Designing a minibinder against a Hymenobacter N-acetyltransferase

This site on a Hymenobacter N-acetyltransferase poses a problem of mixed chemistry. An exposed strand offers backbone hydrogen bonds, while the neighbouring helix presents small alanines among long, charged side chains. A binder has to cover nonpolar surface without stranding the polar groups around it.

Target sequence: MLTQICRRRSPAAPQTPPFVLQPPTNQSLPMSIQHDSAAHRFTATQPEGTGELVYELPKTGVIDFVHTFVDEALRGQGVADELARAGLAYARAQHLKARTTCSFMASFAQRHHAEYADVLAA

Starting binder, 70 residues: QELVSIEIERIRHRGRTYRLYVFIYRDGSEIRYSYLLELGPGRYYELYGSFKDEEKFRERVRREVLRVLN

Structure prediction before any mutation:
């Protein structure tokens, strides 16, 4: 069944630029965030180290982000922010309300509250 | 089905940068895709559905992103 959640914008005359993965110029690295549903974990893996975001499912409809860790070699590259964005995008896509027990996630959610108000639990 | 990975892409259009999330799922022996485009605070556009063909998925995504952003 196709279920669509849209916040529409008016169409304009189309231009068809390709989507191209660009080499990273700063903290906007195009990385694949791996997910392990059995371990309740998102992982970002780079040659120099890993980052992880761990969650719990305390009840139906709720995801709680409980732990964030990034290897020191990856610090300053925005890996924790990318993990946070992936986790909250997942909550949004799954129609879950997100809790932020992890202090990093709580701080991230506070700094970006306007962006994620639709998914953050009260 | 279960989520395998999320790819986060940056798209520049008319001097603005947008984030596109590509969700990759495994459903038995099949790989399926969906996407979510962030447009601004609390604003996003999603396309749900089963896309079995990566090339068709990427093409559909490109078309929809241009429509939404233009």
């Amino acid at each position: 069944m196709l279920t669509q959640i849209c916040r529409r914008r008016s169409p304009a005359a189309p231009q068809t630029p390709p989507f191209v993965l660009q080499p990273p110029t700063n903290q906007s690295l195009p990385m694949s965030i791996q997910h392990d549903s059995a371990a309740h974990r998102f992982t970002a893996t780079q040659p120099e180290g890993t980052g992880e975001l761990v969650y719990e499912l305390p009840k139906t409809g709720v995801i709680d982000f409980v732990h964030t860790f990034v290897d020191e070699a990856l610090r300053g590259q925005g890996v924790a922010d990318e993990l946070a964005r992936a986790g909250l995008a997942y909550a949004r896509a799954q129609h879950l309300k997100a809790r932020t027990t992890c202090s990093f996630m709580a701080s991230f959610a506070q700094r970006h509250h306007a962006e994620y108000a639709d998914v953050l639990a009260a | 089905q279960e989520l395998v990975s999320i790819e986060i892409e940056r798209i520049r259009h008319r001097g603005r940068t947008y984030r596109l999330y590509v969700f990759i799922y495994r459903d038995g022996s099949e790989i399926r895709y969906s996407y979510l485009l962030e447009l601004g605070p609390g604003r996003y556009y999603e396309l749900y559905g089963s896309f079995k063909d990566e090339e068709k998925f990427r093409e559909r995504v490109r078309r929809e992103v241009l429509r939404v952003l233009n």

All structures and outcomes here come from computation, and none has been measured by experiment. Each trial mutates the baseline, meaning the best binder so far, and is compared with it.

1. What does G42N do? The binder's loop glycine only grazes target A114, E115 and D118. Result: No real change is expected, and the baseline stays. The asparagine rests against target D118 and hydrogen-bonds to its backbone, but the binder also shifts, and the new bond brings no evident advantage.

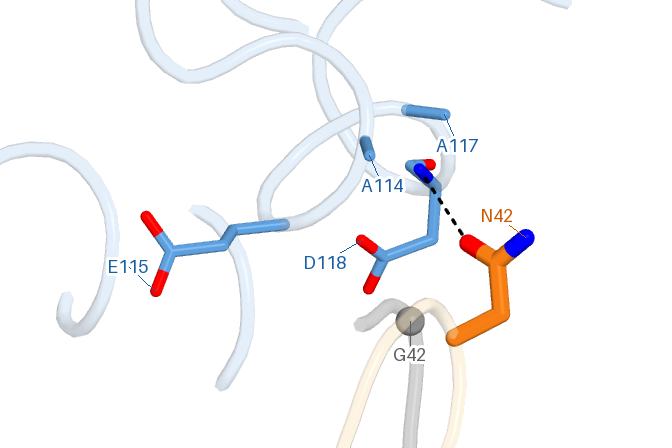
G42N near target A114, E115 and D118, with the old side chain gray, the new one orange and target residues blue. Here and below, any dashes link polar atoms that lie close in one sampled model; the text follows the consensus of the predictions, so the two can differ.

2. How does F23H fare? F23, on the binder's second strand, covers target A89 and A93. Result: This mutation is expected to hurt badly and is dropped. The complex can no longer be modelled with confidence, so its contacts are unknown. Histidine is smaller and more polar than phenylalanine, and probably makes a poor partner for alanine methyl groups.

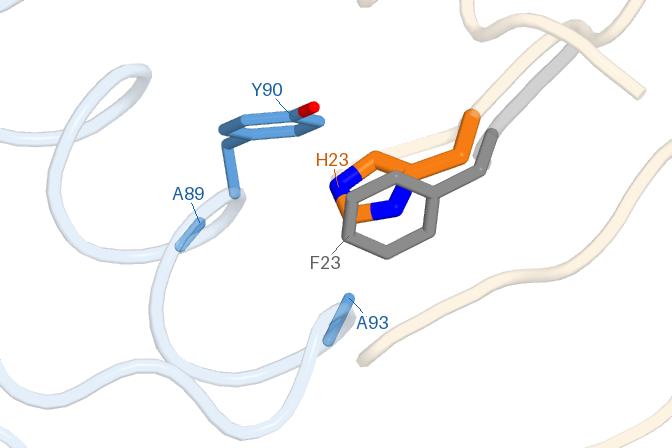
F23H beside target A89, Y90 and A93.

3. What happens with Y21H? On the same binder strand, Y21 lies against target R85 and A89. Result: A large setback is expected, so tyrosine stays. Histidine reaches A89 but not R85, and as the binder moves, its I8 leaves target A86. The smaller ring seems unable to span this stretch of helix.

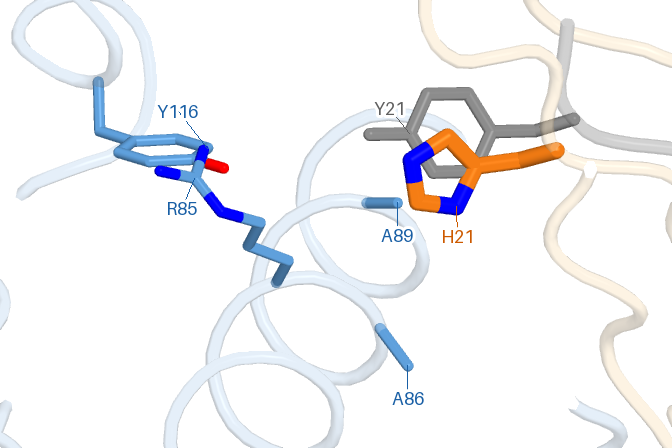
Y21H with target R85, A86 and A89.

4. And Y21D? Aspartate puts a negative charge in place of the ring that touches target R85 and A89. Result: This is also expected to hurt severely and is discarded. D21 hardly reaches A89 and forms no salt bridge with R85. Binder E7 gains a hydrogen bond to target S32, but binder I8 loses target A86, and binder R19 loses its salt bridge to target E115. The position apparently needs broad nonpolar surface more than an opposite charge.

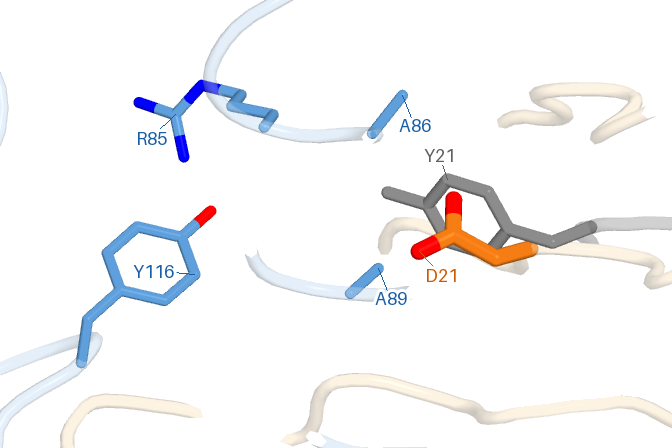
Y21D with target R85, A86 and A89.

5. What is the effect of V4I? V4, on the binder's first strand, pairs backbone to backbone with target H35. Result: The mutation is expected to help, and I4 joins the baseline. The pairing persists while the binder settles differently. Both residues are beta-branched and suit a strand, but isoleucine adds no target contact of its own, so the gain has no clear explanation.

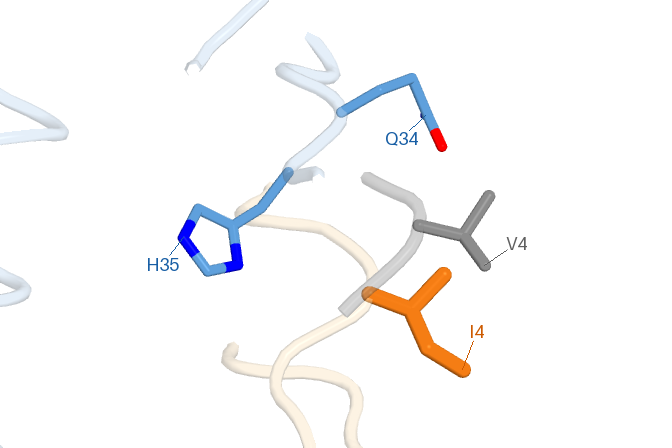
V4I next to target Q34 and H35.

6. What do I31R, G42N and K56R do together? Binder I31 in the third strand and K56 in the helix have no lasting target contact, while G42 now shares a backbone hydrogen bond with target E115. Result: The set is expected to hurt and is not kept. Neither arginine engages the target, N42 gives up that bond for glancing contacts, and binder I11 and R62 come away from target F19. These losses may matter, but no mutation can be singled out, and G42N alone was neutral on the earlier baseline.

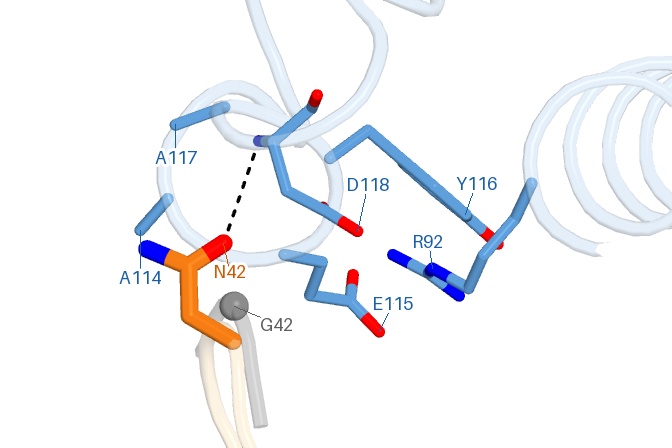
G42N near target A114, E115, A117 and D118.

7. How do S5N, R10P and Y21F combine? In the binder's first strand, S5 touches target Q34, and R10 forms a salt bridge with target E82 while sitting near the like charge of R85. Binder Y21 covers target R85 and A89. Result: The expected effect is negligible, leaving the baseline in place. N5 hydrogen-bonds to target S32, P10 gives up both charge interactions, and F21 keeps the ring's contacts. Binder E38 also gains a hydrogen bond to target Y116. Gains and losses may cancel.

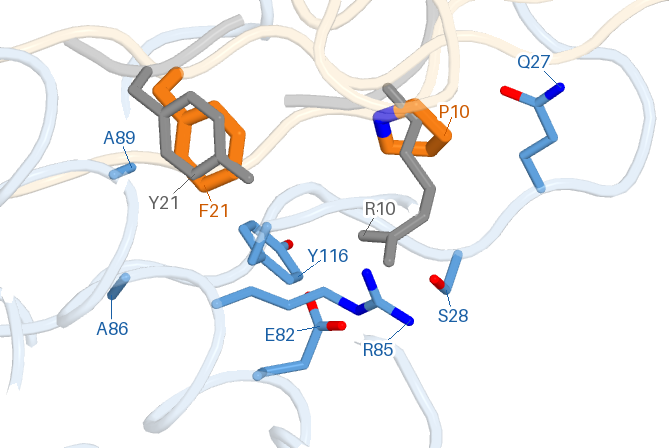
Y21F and R10P with target S28, E82, R85 and A89.

8. Does L36I make a difference? L36, in the binder's third strand, leans on target R92. Result: Little difference is expected, and leucine stays. Isoleucine touches target R92 and A93, and binder G42 gains a backbone bond to target A114, but binder I11 and V65 lose target F19. In this setting, either nonpolar side chain seems to serve.

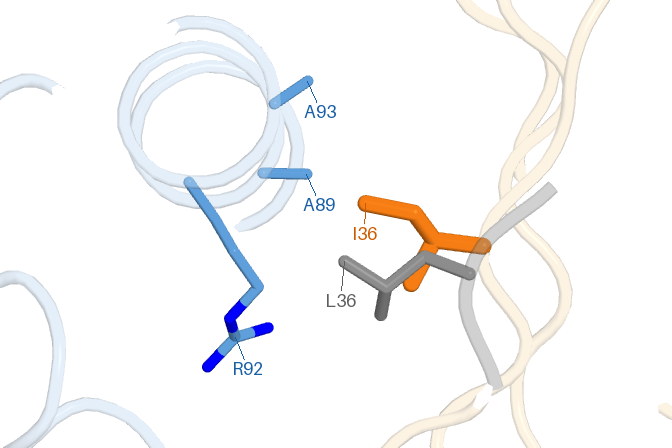
L36I beside target R92 and A93.

9. What follows from E46Q, G49S and V68I? E46, on the binder's fourth strand, just brushes target A93 and H95. Binder G49 in a loop and V68 in the helix make no consistent target contact. Result: Together they are expected to help, and all three enter the baseline. Q46 sits against target A93 and hydrogen-bonds to its backbone, while S49 and I68 stay off the target. Binder Y25 regains a hydrogen bond to target Q94, and binder R10 moves clear of target R85, though binder R19 loses its bridge to target E115. An amide can donate a bond to a backbone carbonyl, which a carboxylate cannot. That is a plausible reason, but Q46 is never tested alone.

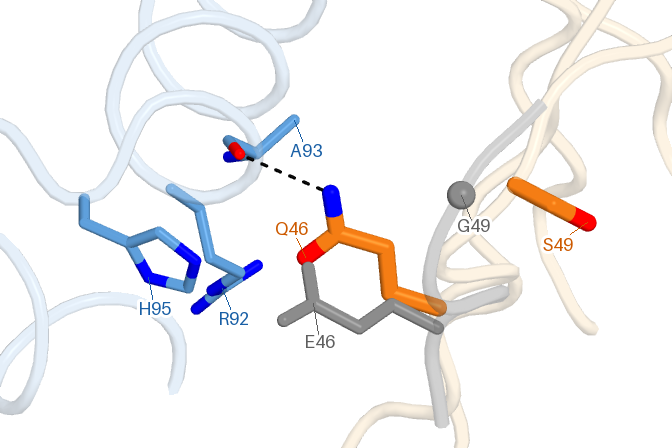
E46Q and G49S, with target R92, A93 and H95.

10. What does R10P do alone? Binder R10 holds a salt bridge with target E82. Result: It is expected neither to help nor to hurt, and is not adopted. Proline only skims target S28, and binder I6 slips off target F42. The bridge appears dispensable here, perhaps because water competes well for exposed charges.

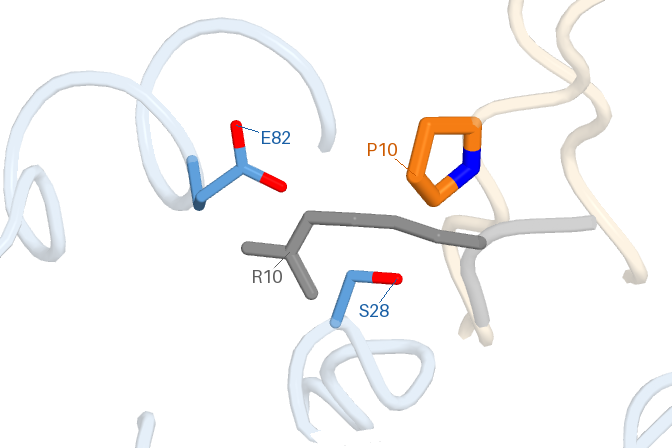
R10P with target S28 and E82.

11. What about S5N, R10P and E55R? Binder S5 touches target Q34, binder R10 pairs with target E82, and E55 in the binder's helix has no stable target contact. Result: The combination is expected to hurt greatly and is set aside. N5 bonds to target S32, P10 meets target S28, and R55 finds no partner. Binder L3 and I6 both leave target F42, and binder Y25 loses target Q94. Poorer seating of the first strand is a likely cause, though S5N and R10P were tolerated alongside Y21F in trial 7.

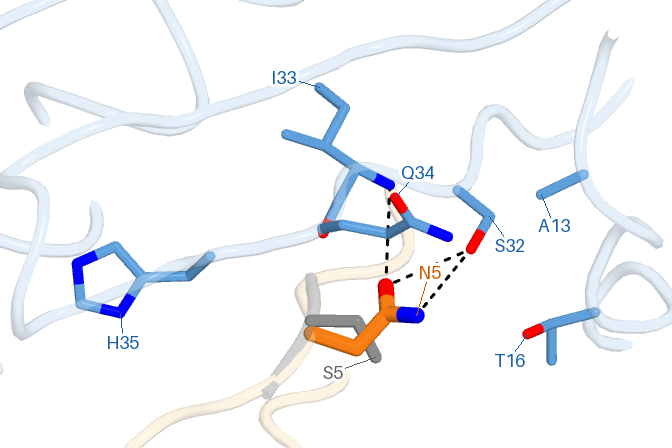
S5N along target S32, I33, Q34 and H35.

12. How does Y21F behave by itself? It removes the hydroxyl from the binder ring lying over target R85 and A89. Result: Predicted binding is essentially unchanged, so Y21 remains. Phenylalanine keeps both contacts and adds target A86. Binder R19 and E38 gain polar links to target E115 and Y116 respectively, while binder Y25 loses target Q94. Set beside histidine and aspartate, this suggests that the six-membered ring matters and the hydroxyl is optional.

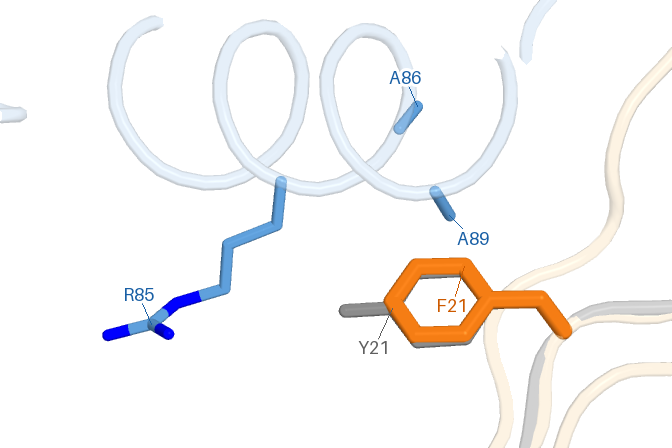
Y21F with target R85, A86 and A89, the old binder overlaid on the new pose.

13. What comes of S5N, R10P and L36I? The original binder residues touch target Q34, E82, and the R92 and A93 pair, respectively. Result: Expected to hurt heavily, this set is rejected. N5 bonds to target S32 and the I33 backbone, but P10 and I36 make little or no contact. Binder L3 loses target H35 and F42, and binder I6 also loses F42. New contacts elsewhere, including a bond from binder Y44 to target R92, apparently cannot replace that packing. Blame cannot be assigned to a single mutation.

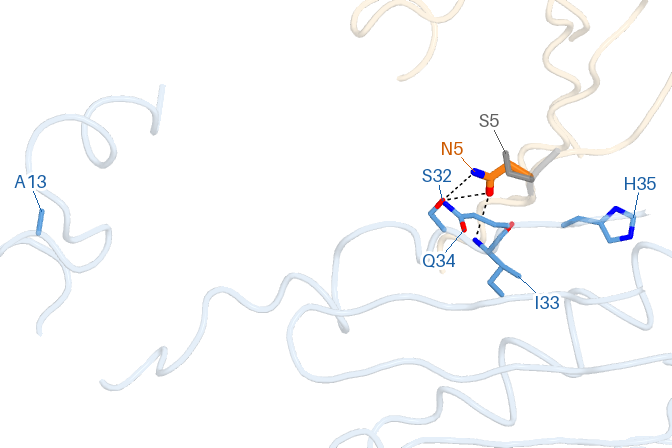
S5N with target S32, I33 and Q34.

14. What does L3A change? Binder L3 nestles among target H35, F42 and Y90, and also makes a backbone hydrogen bond to H35. Result: Shortening it is expected to hurt a great deal, so leucine is retained. The bond survives, but alanine reaches none of those rings, and the shifted binder's Y25 loses target Q94. Filling this aromatic pocket probably anchors the strand in a way that the backbone bond alone cannot.

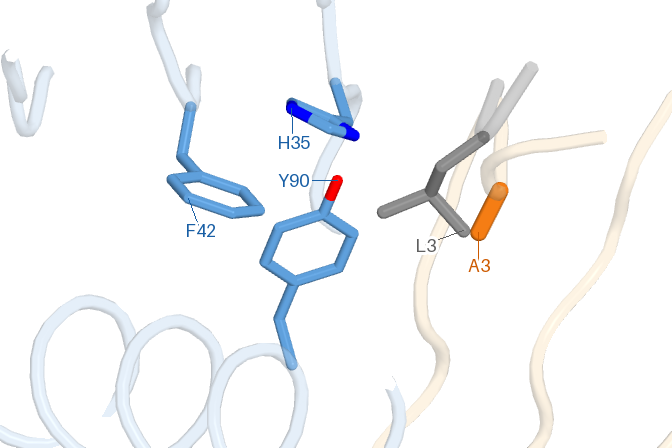
L3A among target H35, F42 and Y90.

15. How do R10P, L36I and N70Q fare? Binder R10 bridges to target E82, binder L36 covers target R92 and A93, and the binder's terminal N70 has no persistent target contact. Result: These are expected to hurt, and the baseline holds. P10 loses the bridge, I36 keeps only A93, and Q70 stays unengaged. Binder I6, I8 and Y25 lose target F42, E82 and Q94, respectively. R10P and L36I were each neutral alone, so small losses may be accumulating, although a role for N70Q cannot be excluded.

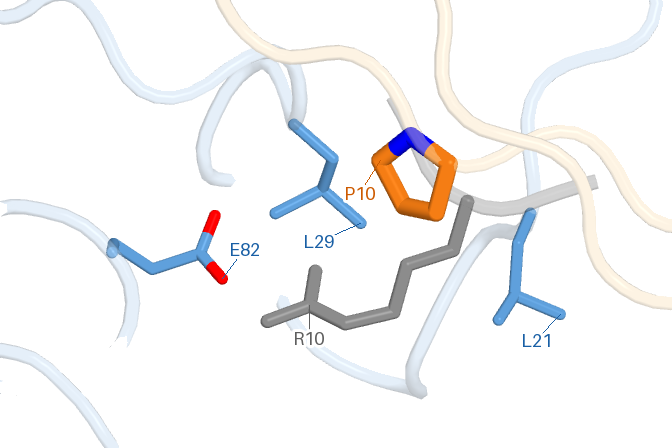
R10P with target L21, L29 and E82.

16. What is the effect of R10P, Y21F and E55R? Binder R10 pairs with target E82, binder Y21 rests on target R85 and A89, and binder E55 makes no regular contact. Result: The expected outcome is about even, and nothing is carried forward. P10 and R55 stay off the target while F21 preserves the ring's contacts. The surrounding polar links change as in trial 12. Trial 11 differs only in having S5N in place of Y21F, so N5 may harm this background, F21 may protect it, or both.

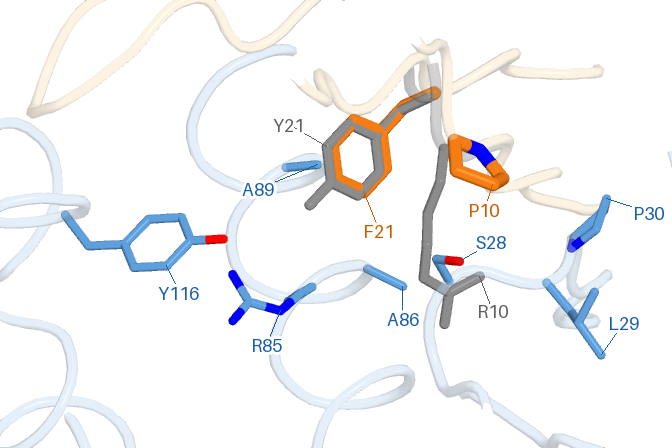
Y21F and R10P with target S28, R85, A86 and A89.

17. Does R63L matter? R63 lies in the binder's helix with no sustained target contact. Result: No appreciable effect is expected, and arginine stays. Leucine does not engage the target either, which probably explains the indifference.

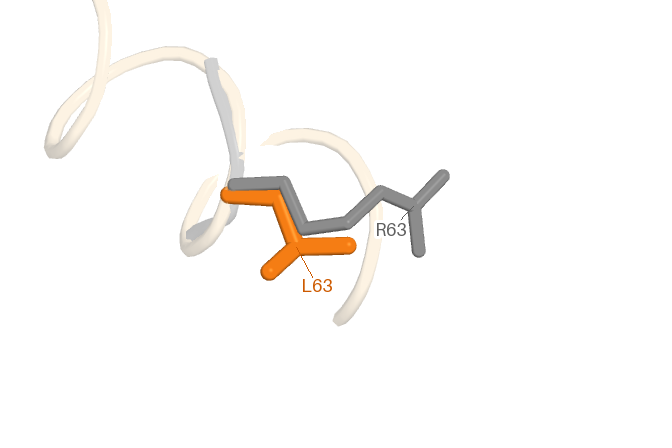
R63L, with the old binder overlaid on the new pose and no target residue near enough to draw.

The best design is the one from trial 9, carrying V4I, E46Q, G49S and V68I. It is predicted to bind far better than the starting design, and its interface is modelled with confidence.

Final binder: QELISIEIERIRHRGRTYRLYVFIYRDGSEIRYSYLLELGPGRYYQLYSSFKDEEKFRERVRREVLRILN

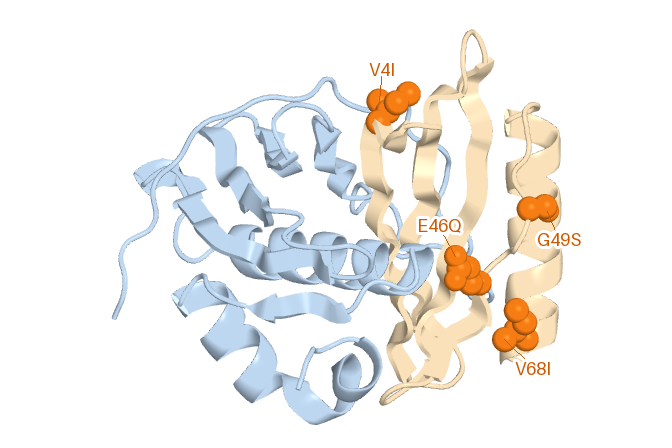
The whole final complex, with the target pale blue, the binder pale orange and side chains that differ from the start as orange spheres.

What does this target want from a binder? The predictions favor a first strand whose I4, I6 and I8 pair with the backbone of target H35, I33 and M31, with isoleucine preferred to valine at position 4. Binder position 3 needs a sizeable nonpolar side chain, here leucine, to reach target H35, F42 and Y90. Over the target helix, the predictions favor tyrosine or phenylalanine at binder position 21 for R85 and A89, and phenylalanine at 23 for A89 and A93. Leucine at 36 suits target R92 and A93, and glutamine at 46 offers a bond to the A93 backbone, although its benefit is seen only with S49 and I68.

The predictions argue against alanine at 3, histidine at 21 or 23, and aspartate at 21. They also discourage combinations that pull binder L3 off target F42, even when new hydrogen bonds appear. The salt bridge from binder R10 can be given up on its own, but mutations that are neutral separately cannot be assumed to stay neutral together.